# Tuning an antibody against an ArsR-family regulator

The target is an ArsR-family DNA-binding transcriptional regulator from Thalassobaculum, possibly just one domain of it: MIENEIFRALADPTRRALFEKLAAGRMNASALRQGMSISQPAISQHLSVLRQARLVREERQGRVVNYEIDPDGLALIAGWLERYRAYWPARVNALSDLLKDMEP

The starting antibody Fv is: VH: EVQLQQSGPGLVKPSQTLSLTCAISGDPKNTFFINWNWIRQSPSRGLEWLGRTFYLLGQRNDYAVSVKSRITINPDTSKNQFSLQLNSVTPEDTAVYYCARSALYESDGYYGLAFDVWGQGTMVTVSS VL: QAVVTQPASVSGSPGQSITISCTGTSSDVGRLNFISWYQQHPGKAPKLIIYEDSKRASGISYRFSGSKSGNTASLTISGLQAEDEANYYCSSTGSYTSFGGGTKVTVL

Co-folded model of the target and the binder:
Amino acid sequence: MIENEIFRALADPTRRALFEKLAAGRMNASALRQGMSISQPAISQHLSVLRQARLVREERQGRVVNYEIDPDGLALIAGWLERYRAYWPARVNALSDLLKDMEP
Amino acid sequence: EVQLQQSGPGLVKPSQTLSLTCAISGDPKNTFFINWNWIRQSPSRGLEWLGRTFYLLGQRNDYAVSVKSRITINPDTSKNQFSLQLNSVTPEDTAVYYCARSALYESDGYYGLAFDVWGQGTMVTVSS
Amino acid sequence: QAVVTQPASVSGSPGQSITISCTGTSSDVGRLNFISWYQQHPGKAPKLIIYEDSKRASGISYRFSGSKSGNTASLTISGLQAEDEANYYCSSTGSYTSFGGGTKVTVL
């Protein structure tokens, strides 16, 4: 199932760090490597795993490949969390509902 | 059950803008992450996905590379509709245009971003 | 961007089984759980028959089944009937959707 692929992909701390960097904005592999002690083949392999899990997607601009968060994978994570909404404490649920009403 | 009803002109002159509207009705029971899509079909290219509009931390659009510079898809939540605009059309844009829904389902813990609901289709001819 | 290919046509006699293939030009077909199949009769909109590789859409006959192995997805129609004569499309759906070229099924 795709959920298993997502959790397997995010079990790796390096892949979580890459995913979190992309949450701040799209960037190419060179920019993603900055501040990380990993080789270019290693980051390419990690990005491939994230892409196959639908967490990251590619956008080509000529010869440059940019990476960004894939909305499909993010929506699946959100949907998985919502499936278990009944286990949230009642006070947390009430606060969450109130905050939604306050947003424009 | 969700239903999609299309409207818009069937003839557009070259260089003008193709505009179509898709009206949404019915109960979208047990779905989330709903996407509103435009797809076209011609004998030469077959079925071709054009793009989608969806809400995920704000309203967002994805467009096929082939039309990205010319396409706009807009939701109109007040009218329960969404629209397609394709600028600078040529005869190669002649096709049957479909609106379609894709979504994830809550009740089974499964998801399929497959196109589960389609509009009736609108034949659009681009000709002088 | 994933590209999928299908045979142009497949034929069979009533009561037989036929299989339509959908092959990716990359590993995207084999790694995605989003292969879907559509049936289209002339003059009609496509109709979803299989989603997530093998799940039947609501109201679809058990005669339709889907599978995926490696880079190839397959649609099998068992107990072929005259009403099954139509065009069939596979799709790799997701953020950027790709459709196969379609397969015309002829019932002899």
């Amino acid at each position: 199932m795709i959920e298993n692929e997502i959790f397997r992909a995010l079990a790796d701390p390096t892949r979580r760090a890459l995913f979190e960097k992309l949450a701040a904005g799209r960037m190419n592999a060179s920019a993603l490597r900055q501040g990380m002690s990993i080789s270019q083949p290693a980051i390419s392999q990690h990005l491939s795993v994230l892409r196959q899990a639908r967490l990251v997607r590619e956008e080509r601009q000529g010869r440059v490949v940019n990476y960004e968060i894939d909305p499909d994978g993010l929506a699946l994570i959100a949907g998985w969390l919502e499936r278990y909404r009944a286990y949230w404490p009642a006070r947390v649920n009430a606060l969450s509902d109130l905050l939604k009403d306050m947003e424009p | 059950e969700v239903q999609l009803q299309q409207s818009g002109p069937g003839l557009v002159k070259p260089s003008q803008t193709l505009s179509l509207t898709c009206a949404i009705s019915g109960d979208p029971k047990n779905t989330f992450f709903i996407n509103w899509n435009w797809i076209r079909q011609s004998p030469s290219r077959g079925l071709e996905w054009l793009g989608r509009t969806f809400y995920l931390l704000g309203q967002r659009n994805d467009y096929a590379v082939s039309v990205k510079s010319r396409i706009t898809i807009n939701p109109d939540t007040s009218k329960n509709q969404f629209s397609l605009q394709l600028n600078s059309v040529t005869p190669e844009d002649t096709a049957v245009y479909y609106c379609a829904r894709s979504a994830l389902y809550e009740s089974d813990g499964y998801y399929g971003l497959a196109f589960d609901v389609w509009g009736q289709g609108t034949m659009v001819t681009v000709s002088s | 961007q994933a590209v999928v290919t299908q045979p142009a046509s497949v034929s069979g006699s009533p009561g037989q089984s036929i299989t339509i293939s959908c092959t990716g030009t990359s590993s995207d077909v084999g790694r995605l759980n989003f292969i879907s199949w559509y049936q289209q009769h002339p003059g009609k909109a496509p109709k979803l028959i299989i989603y997530e590789d093998s799940k039947r859409a609501s109201g679809i006959s058990y005669r339709f089944s889907g599978s995926k192995s490696g880079n190839t997805a397959s649609l099998t129609i068992s107990g072929l009937q005259a009403e099954d004569e139509a065009n069939y499309y596979c799709s790799s759906t997701g953020s950027y959707t790709s459709f196969g070229g379609g397969t015309k099924v002829t019932v002899l």

The site combines a largely nonpolar helical stretch, Pro71 to Gly79, with a charged strand carrying Arg57 and Glu59 and a loop carrying Arg54. Asp72 puts a negative charge within the helical stretch. Antibody residues are marked VH or VL, unmarked residues are the target's, and numbering runs sequentially along each chain.

All structures here are modeled, so every binding effect is a prediction, not a measurement. Each trial modifies the current lead, initially the starting design, and is compared with it.

## VH Leu56 to Ile, VL Phe34 to Tyr

Q: VH Leu56, in CDR-H2, rests against Pro71, Leu74 and Ala75, while VL Phe34 grazes Arg54. What do Ile and Tyr do in their places?

A: The pair scores below the starting design, with no reliable pose. Isoleucine branches nearer the backbone and may fit the helix less well, but the tyrosine could also be responsible.

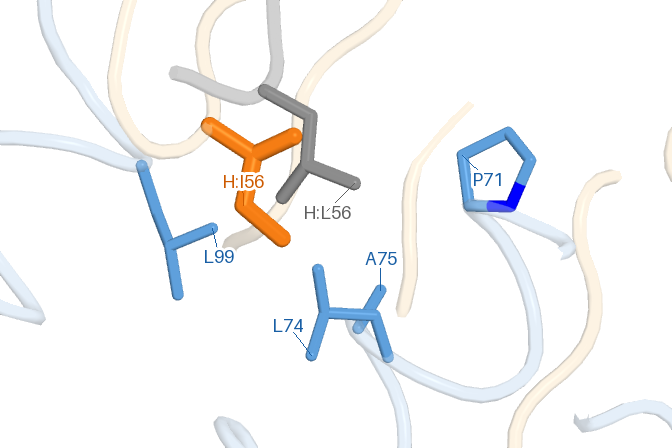
VH Leu56 to Ile near Pro71, Leu74 and Ala75, with the old side chain gray, the new one orange and target residues blue. Only one of the repeated predictions is pictured each time, with dashes for its possible hydrogen bonds; the text follows the consensus of the predictions, so the two can differ.

## VH Phe33 to Tyr, VH Leu113 to His

Q: VH Phe33 in CDR-H1 and VH Leu113 in CDR-H3 both lie against Asp72, the former also touching Ala75. How do Tyr and His compare?

A: They are predicted to strengthen binding, and both carry forward. Each keeps its packing and adds a hydrogen bond to Asp72, plausibly suiting a carboxylate better than plain hydrocarbon does. The pose also shifts: VH Phe32 reaches Ala78 and VH Glu106 reaches Ile2, while VL Leu32 leaves Arg54.

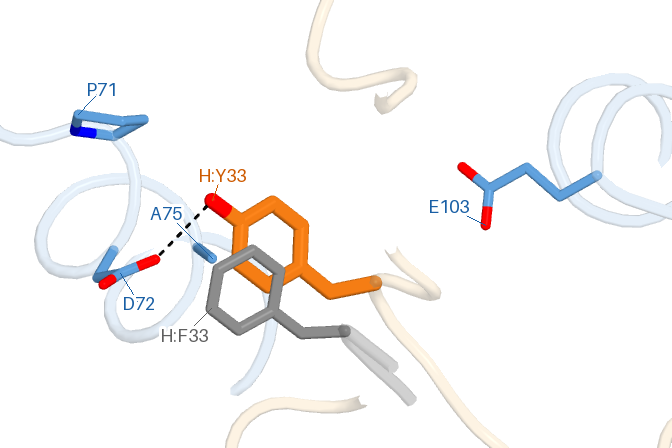
VH Phe33 to Tyr beside Pro71, Asp72 and Ala75.

## VL Ser95 to Asp, VL Tyr96 to Phe

Q: In CDR-L3, VL Ser95 sits against Arg57, and VL Tyr96 skims Arg57, Glu58, Glu59 and Glu68. What follows from Asp and Phe here?

A: Predicted binding weakens sharply, and the complex cannot be placed with confidence. Despite the nearby arginine, this surface has several acids that may repel the aspartate. The lost tyrosine hydroxyl could matter too.

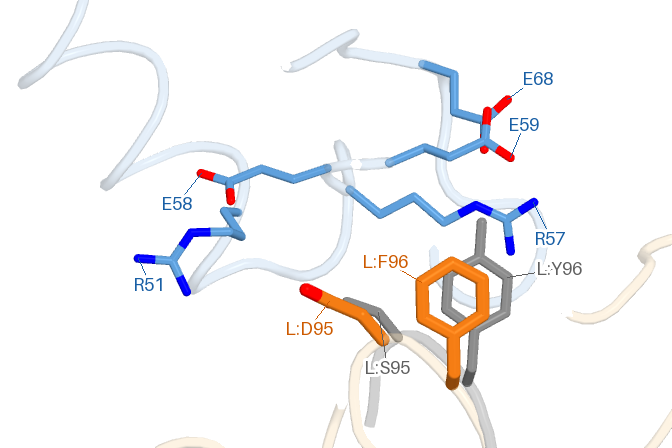
VL Ser95 to Asp and VL Tyr96 to Phe, overlaid on the earlier pose near Arg57, Glu58, Glu59 and Glu68.

## VH Phe54 to Leu, VH Leu104 to Ala, VL Asn33 to Met

Q: VH Phe54 covers Pro71, VH Leu104 contacts Asp72 and Leu76, and VL Asn33 hydrogen-bonds to Arg54. What if they become Leu, Ala and Met?

A: The variant scores far below the current lead and has no dependable pose. Two packing side chains shrink and a hydrogen-bonding amide disappears, any of which might be costly.

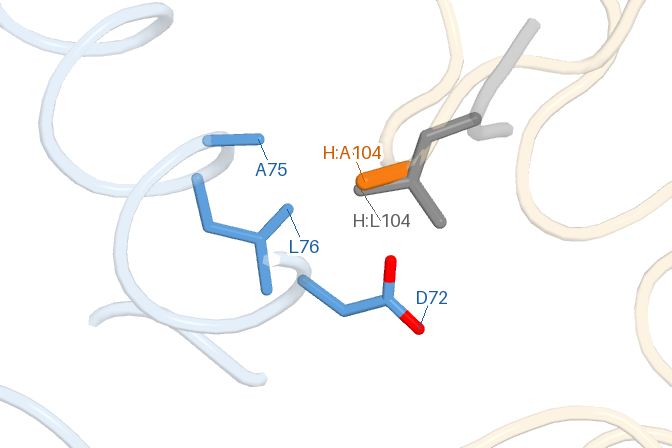
VH Leu104 to Ala near Asp72, Ala75 and Leu76.

## VH Trp36 to Arg

Q: VH Trp36 makes no steady contact with the target. Does Arg there make a difference?

A: It is expected to hurt badly, and no convincing complex emerges. Target contacts do not explain this. The tryptophan is normally buried in the VH core, where a charge would probably disrupt the fold.

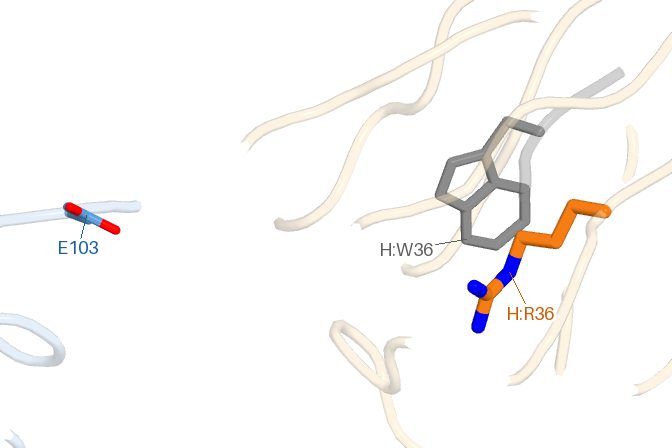
VH Trp36 to Arg, with target Glu103.

## VH Pro28 to Lys, VH Tyr33 to Trp, VL Ser95 to Leu

Q: VH Pro28 has no regular target partner, VH Tyr33 bonds to Asp72 and touches Ala75, and VL Ser95 meets Arg57. How do Lys, Trp and Leu fare?

A: Together they are expected to reduce affinity greatly, leaving the pose uncertain. Tryptophan removes the hydroxyl that served Asp72, and both it and leucine add bulk that may not fit.

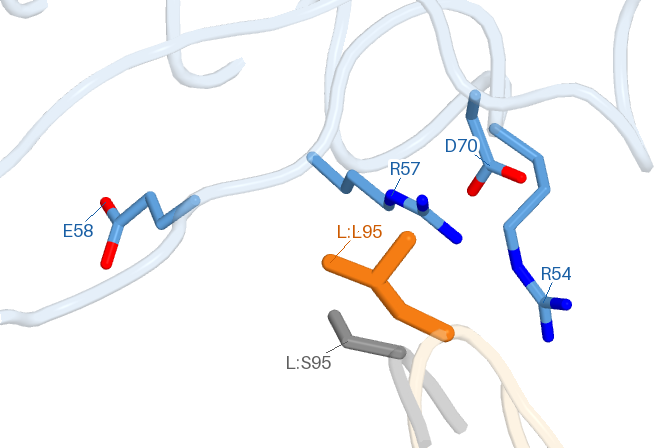
VL Ser95 to Leu, overlaid on the earlier pose near Arg54, Arg57 and Asp70.

## VH Pro28 to Ser, VH Asn30 to Asp, VH Tyr33 to Leu

Q: Of these CDR-H1 residues, only VH Tyr33 steadily engages the target, at Asp72 and Ala75. What happens with Ser, Asp and Leu?

A: This combination falls far below the current lead in score, without a trustworthy pose. Leucine offers neither a ring nor a hydrogen bond, and replacing the proline may also loosen the loop.

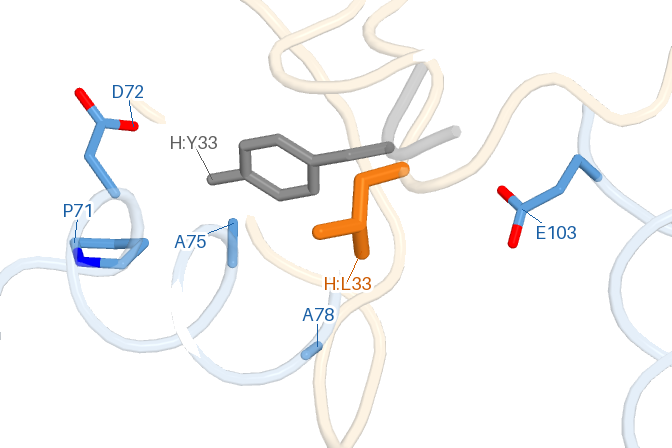
VH Tyr33 to Leu beside Pro71, Asp72 and Ala75.

## VL Tyr96 to Trp

Q: VL Tyr96 only brushes the strand from Arg57 to Glu59, along with Glu68. What does Trp make of that position?

A: The substitution is expected to enhance affinity and joins the current lead. The indole packs against Arg57 and Glu59, and the residue hydrogen-bonds to the Glu58 backbone. A broader ring with an NH donor appears well matched to this strand.

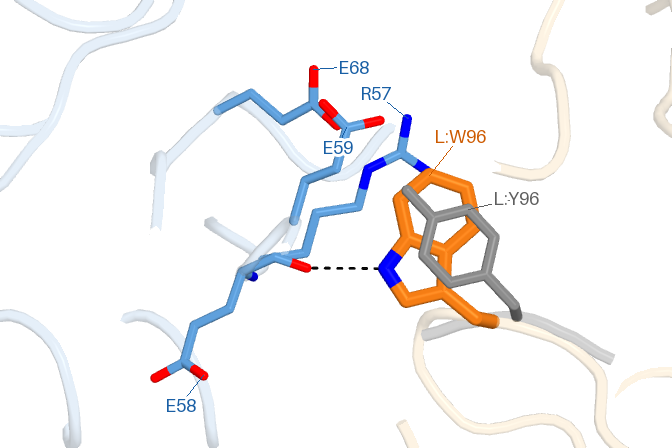
VL Tyr96 to Trp beside Arg57, Glu58, Glu59 and Glu68.

## VH Leu104 to Phe, VH Asp108 to Gly, VL Leu32 to Phe

Q: VH Leu104 touches Asp72 and Leu76, VH Asp108 has no lasting contact, and VL Leu32 now rests on Gln52. What do Phe, Gly and Phe bring?

A: The trio scores above the current lead and replaces it. Contact partners are unchanged, so the cause is unclear. The rings may fill space better, or glycine may relax CDR-H3.

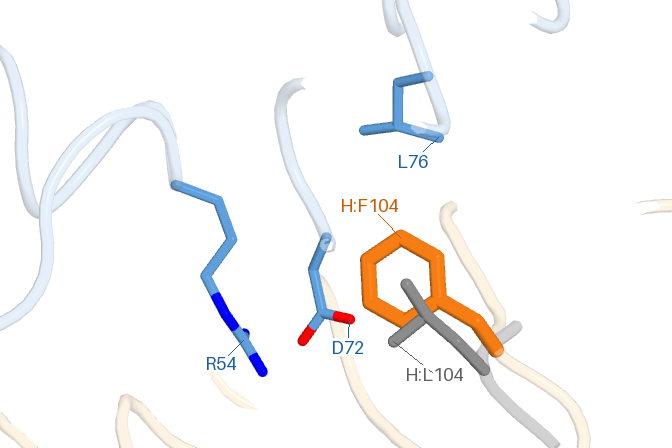
VH Leu104 to Phe near Arg54, Asp72 and Leu76.

## VH Gly112 to Glu

Q: VH Gly112, in CDR-H3, makes glancing contact with Arg54. How does Glu behave there?

A: It is predicted to weaken binding severely, and modeling finds no settled pose. Although glutamate could in principle pair with arginine, the loop may need glycine's flexibility or lack room for a side chain.

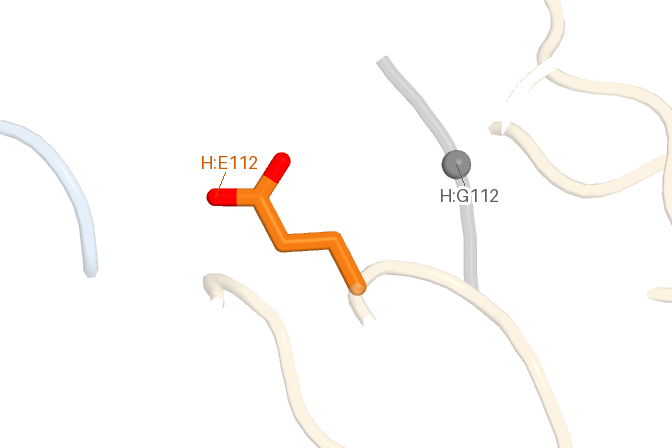
VH Gly112 to Glu, overlaid on the earlier pose, with no target residue near enough to draw.

## VH Tyr111 to Trp, VL Ser27 to Leu

Q: VH Tyr111 nestles against Ala53, Arg54 and Leu76, while VL Ser27 just reaches Arg51. What is the effect of Trp and Leu?

A: The pair is expected to hurt. Tryptophan keeps those partners and adds Ile2, while leucine loses touch with the target. The contacts do not readily explain the decline, a reminder that touching more need not mean fitting better.

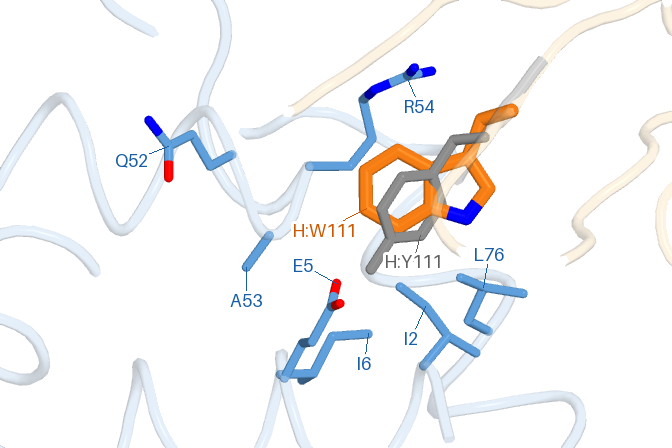
VH Tyr111 to Trp among Ile2, Ala53, Arg54 and Leu76.

## VH Leu57 to Phe, VH Glu106 to Ser, VL Phe32 to Thr

Q: VH Leu57 has no consistent contact, VH Glu106 lies against Ile2 and Leu76, and VL Phe32 leans on Gln52. Where do Phe, Ser and Thr take the design?

A: They are expected to help, and all are kept. VH Phe57 now packs against Leu74 and Ala78, VH Ser106 retains only Leu76, and VL Thr32 merely grazes Gln52. Wider nonpolar coverage of the helix is a plausible reason, as is removing a charge beside Leu76.

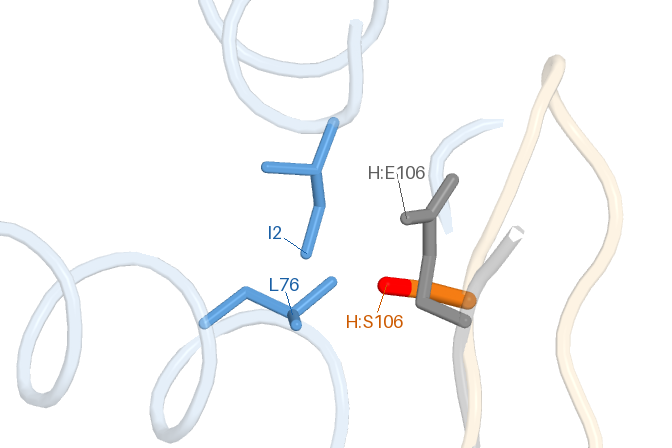
VH Glu106 to Ser near Ile2 and Leu76.

## VL Asn33 to Lys

Q: VL Asn33, in CDR-L1, hydrogen-bonds to Arg54. What changes with Lys?

A: A large drop in affinity is predicted. The lysine makes no steady contact. VH Tyr111 and VL Thr32 pick up bonds to Arg54, but VH loses packing at Ala53, Leu74 and Leu76. Arginine probably needs an acceptor here, which asparagine supplies and lysine cannot.

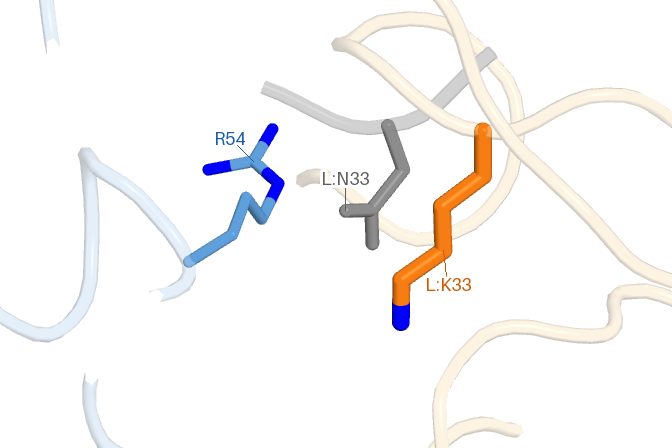
VL Asn33 to Lys beside Arg54.

## VH Ser106 to Gln, VH Tyr111 to Phe, VL Ser95 to Lys

Q: VH Ser106 touches Leu76, VH Tyr111 contacts Ala53, Arg54 and Leu76, and VL Ser95 meets Arg57 and now bonds to Asp70. How do Gln, Phe and Lys compare?

A: They score far below the current lead. Glutamine keeps Leu76, and phenylalanine trades Ala53 for Ile2. Lysine stays against Arg57 without bonding to Asp70, and VL Trp96 loses its bond to Glu58. A long cation may unsettle CDR-L3, though the VH substitutions could contribute.

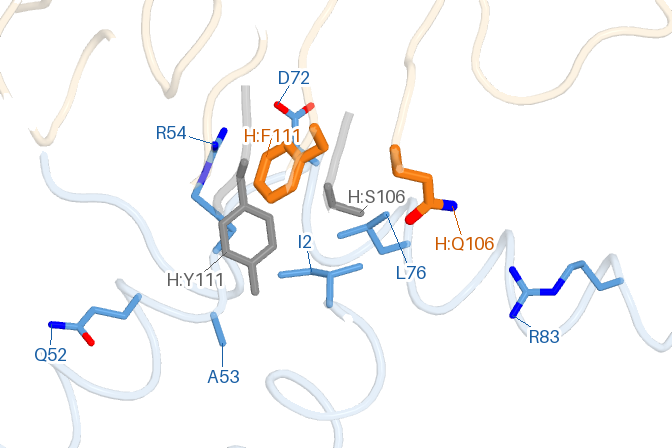
VH Ser106 to Gln and VH Tyr111 to Phe near Ile2, Ala53, Arg54 and Leu76.

## VH Phe32 to Ile, VH Leu56 to Asp

Q: VH Phe32 covers Ala75, Ala78 and Gly79, and VH Leu56 covers Pro71, Leu74 and Ala75. What do Ile and Asp do on this helix?

A: The pair is expected to reduce affinity steeply, and no clear pose remains. Isoleucine lacks a flat face to lay over these small residues, and aspartate would bring charge to a nonpolar patch. Either could explain it.

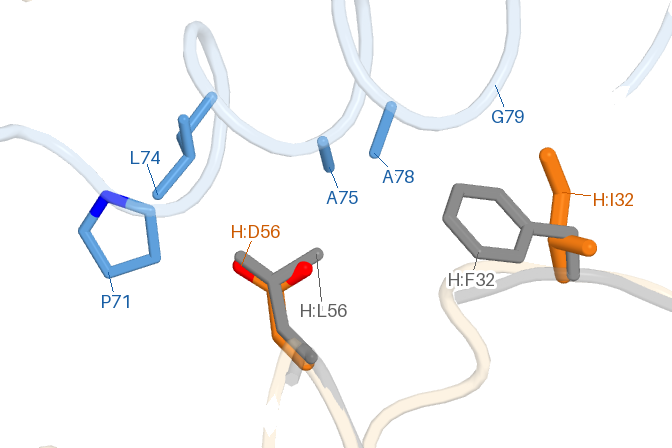
VH Phe32 to Ile and VH Leu56 to Asp, overlaid on the earlier pose near Pro71, Leu74, Ala75, Ala78 and Gly79.

## VH Gly109 to Ala, VL Thr32 to Asn, VL Asn33 to Arg

Q: VH Gly109 skims Glu5, VL Thr32 skims Gln52, and VL Asn33 bonds to Arg54. What comes of Ala, Asn and Arg?

A: Binding is predicted to weaken greatly. Alanine brushes Ile2, the new asparagine brushes Arg54, and VL Arg33 sits close to Arg54's like charge. The pose shifts, pulling VH Ser106 and VH Tyr111 off Leu76. Repulsion and the lost acceptor are likely contributors, consistent with the lysine trial at VL position 33.

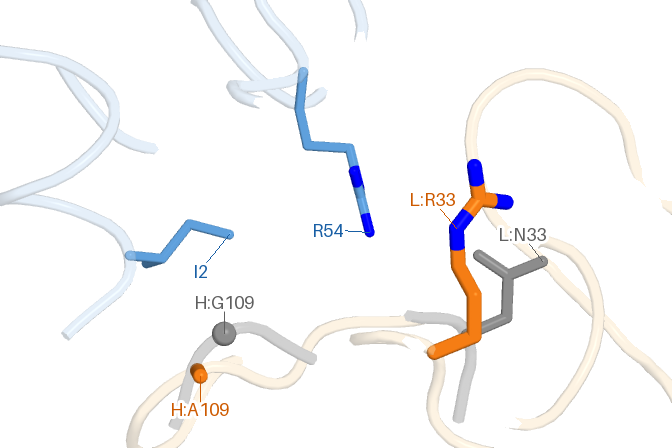
VH Gly109 to Ala and VL Asn33 to Arg near Ile2 and Arg54, with the old binder laid onto the new pose.

## VH Arg52 to Leu, VH Ser106 to Lys, VH Gly109 to Tyr

Q: VH Arg52 forms a salt bridge with Asp72 but lies near the similarly charged Arg57. VH Ser106 touches Leu76, and VH Gly109 grazes Glu5. What about Leu, Lys and Tyr?

A: The set is expected to hurt substantially and yields no credible pose. Losing the salt bridge may outweigh any relief from repulsion, or the larger side chains may crowd CDR-H3.

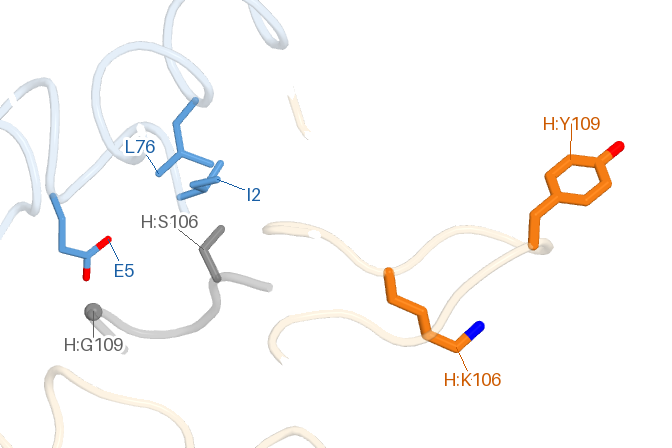
VH Ser106 to Lys and VH Gly109 to Tyr, overlaid on the earlier pose near Ile2, Glu5 and Leu76.

## The final design

The best design overall is: VH: EVQLQQSGPGLVKPSQTLSLTCAISGDPKNTFYINWNWIRQSPSRGLEWLGRTFYLFGQRNDYAVSVKSRITINPDTSKNQFSLQLNSVTPEDTAVYYCARSAFYSSGGYYGHAFDVWGQGTMVTVSS VL: QAVVTQPASVSGSPGQSITISCTGTSSDVGRTNFISWYQQHPGKAPKLIIYEDSKRASGISYRFSGSKSGNTASLTISGLQAEDEANYYCSSTGSWTSFGGGTKVTVL

It carries VH Tyr33, Phe57, Phe104, Ser106, Gly108 and His113, plus VL Thr32 and Trp96. It scores far above the start, with moderate confidence in the modeled interface.

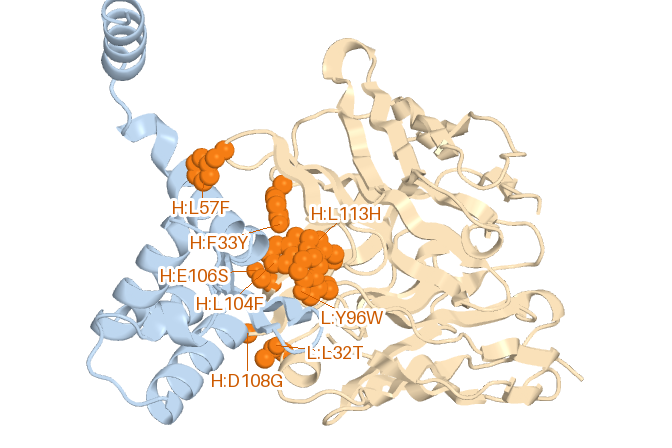
The final complex, with the target pale blue, the binder pale orange and side chains that differ from the start as orange spheres.

## What this target wants

The predictions favor polar partners around Asp72: a salt bridge from VH Arg52 and hydrogen bonds from VH Tyr33 and His113. The surrounding helix suits nonpolar and aromatic cover from VH Phe32, Phe54, Leu56, Phe57, Phe104 and Tyr111.

Across the rest of the site, they favor a neutral acceptor for Arg54 at VL Asn33, a small hydroxyl for Asp70 at VL Ser95, and a broad ring against the strand at VL Trp96. VH Asp62 and Lys68 add salt bridges to Arg57 and Glu59, though no trial tests them.

The clearest things to avoid, each shown by a lone substitution, are positive charge at VL position 33, arginine in place of VH Trp36 and glutamate in place of VH Gly112. Larger residues at VL position 95 and less nonpolar cover on the helix also look unfavorable, but that evidence comes only from combined substitutions.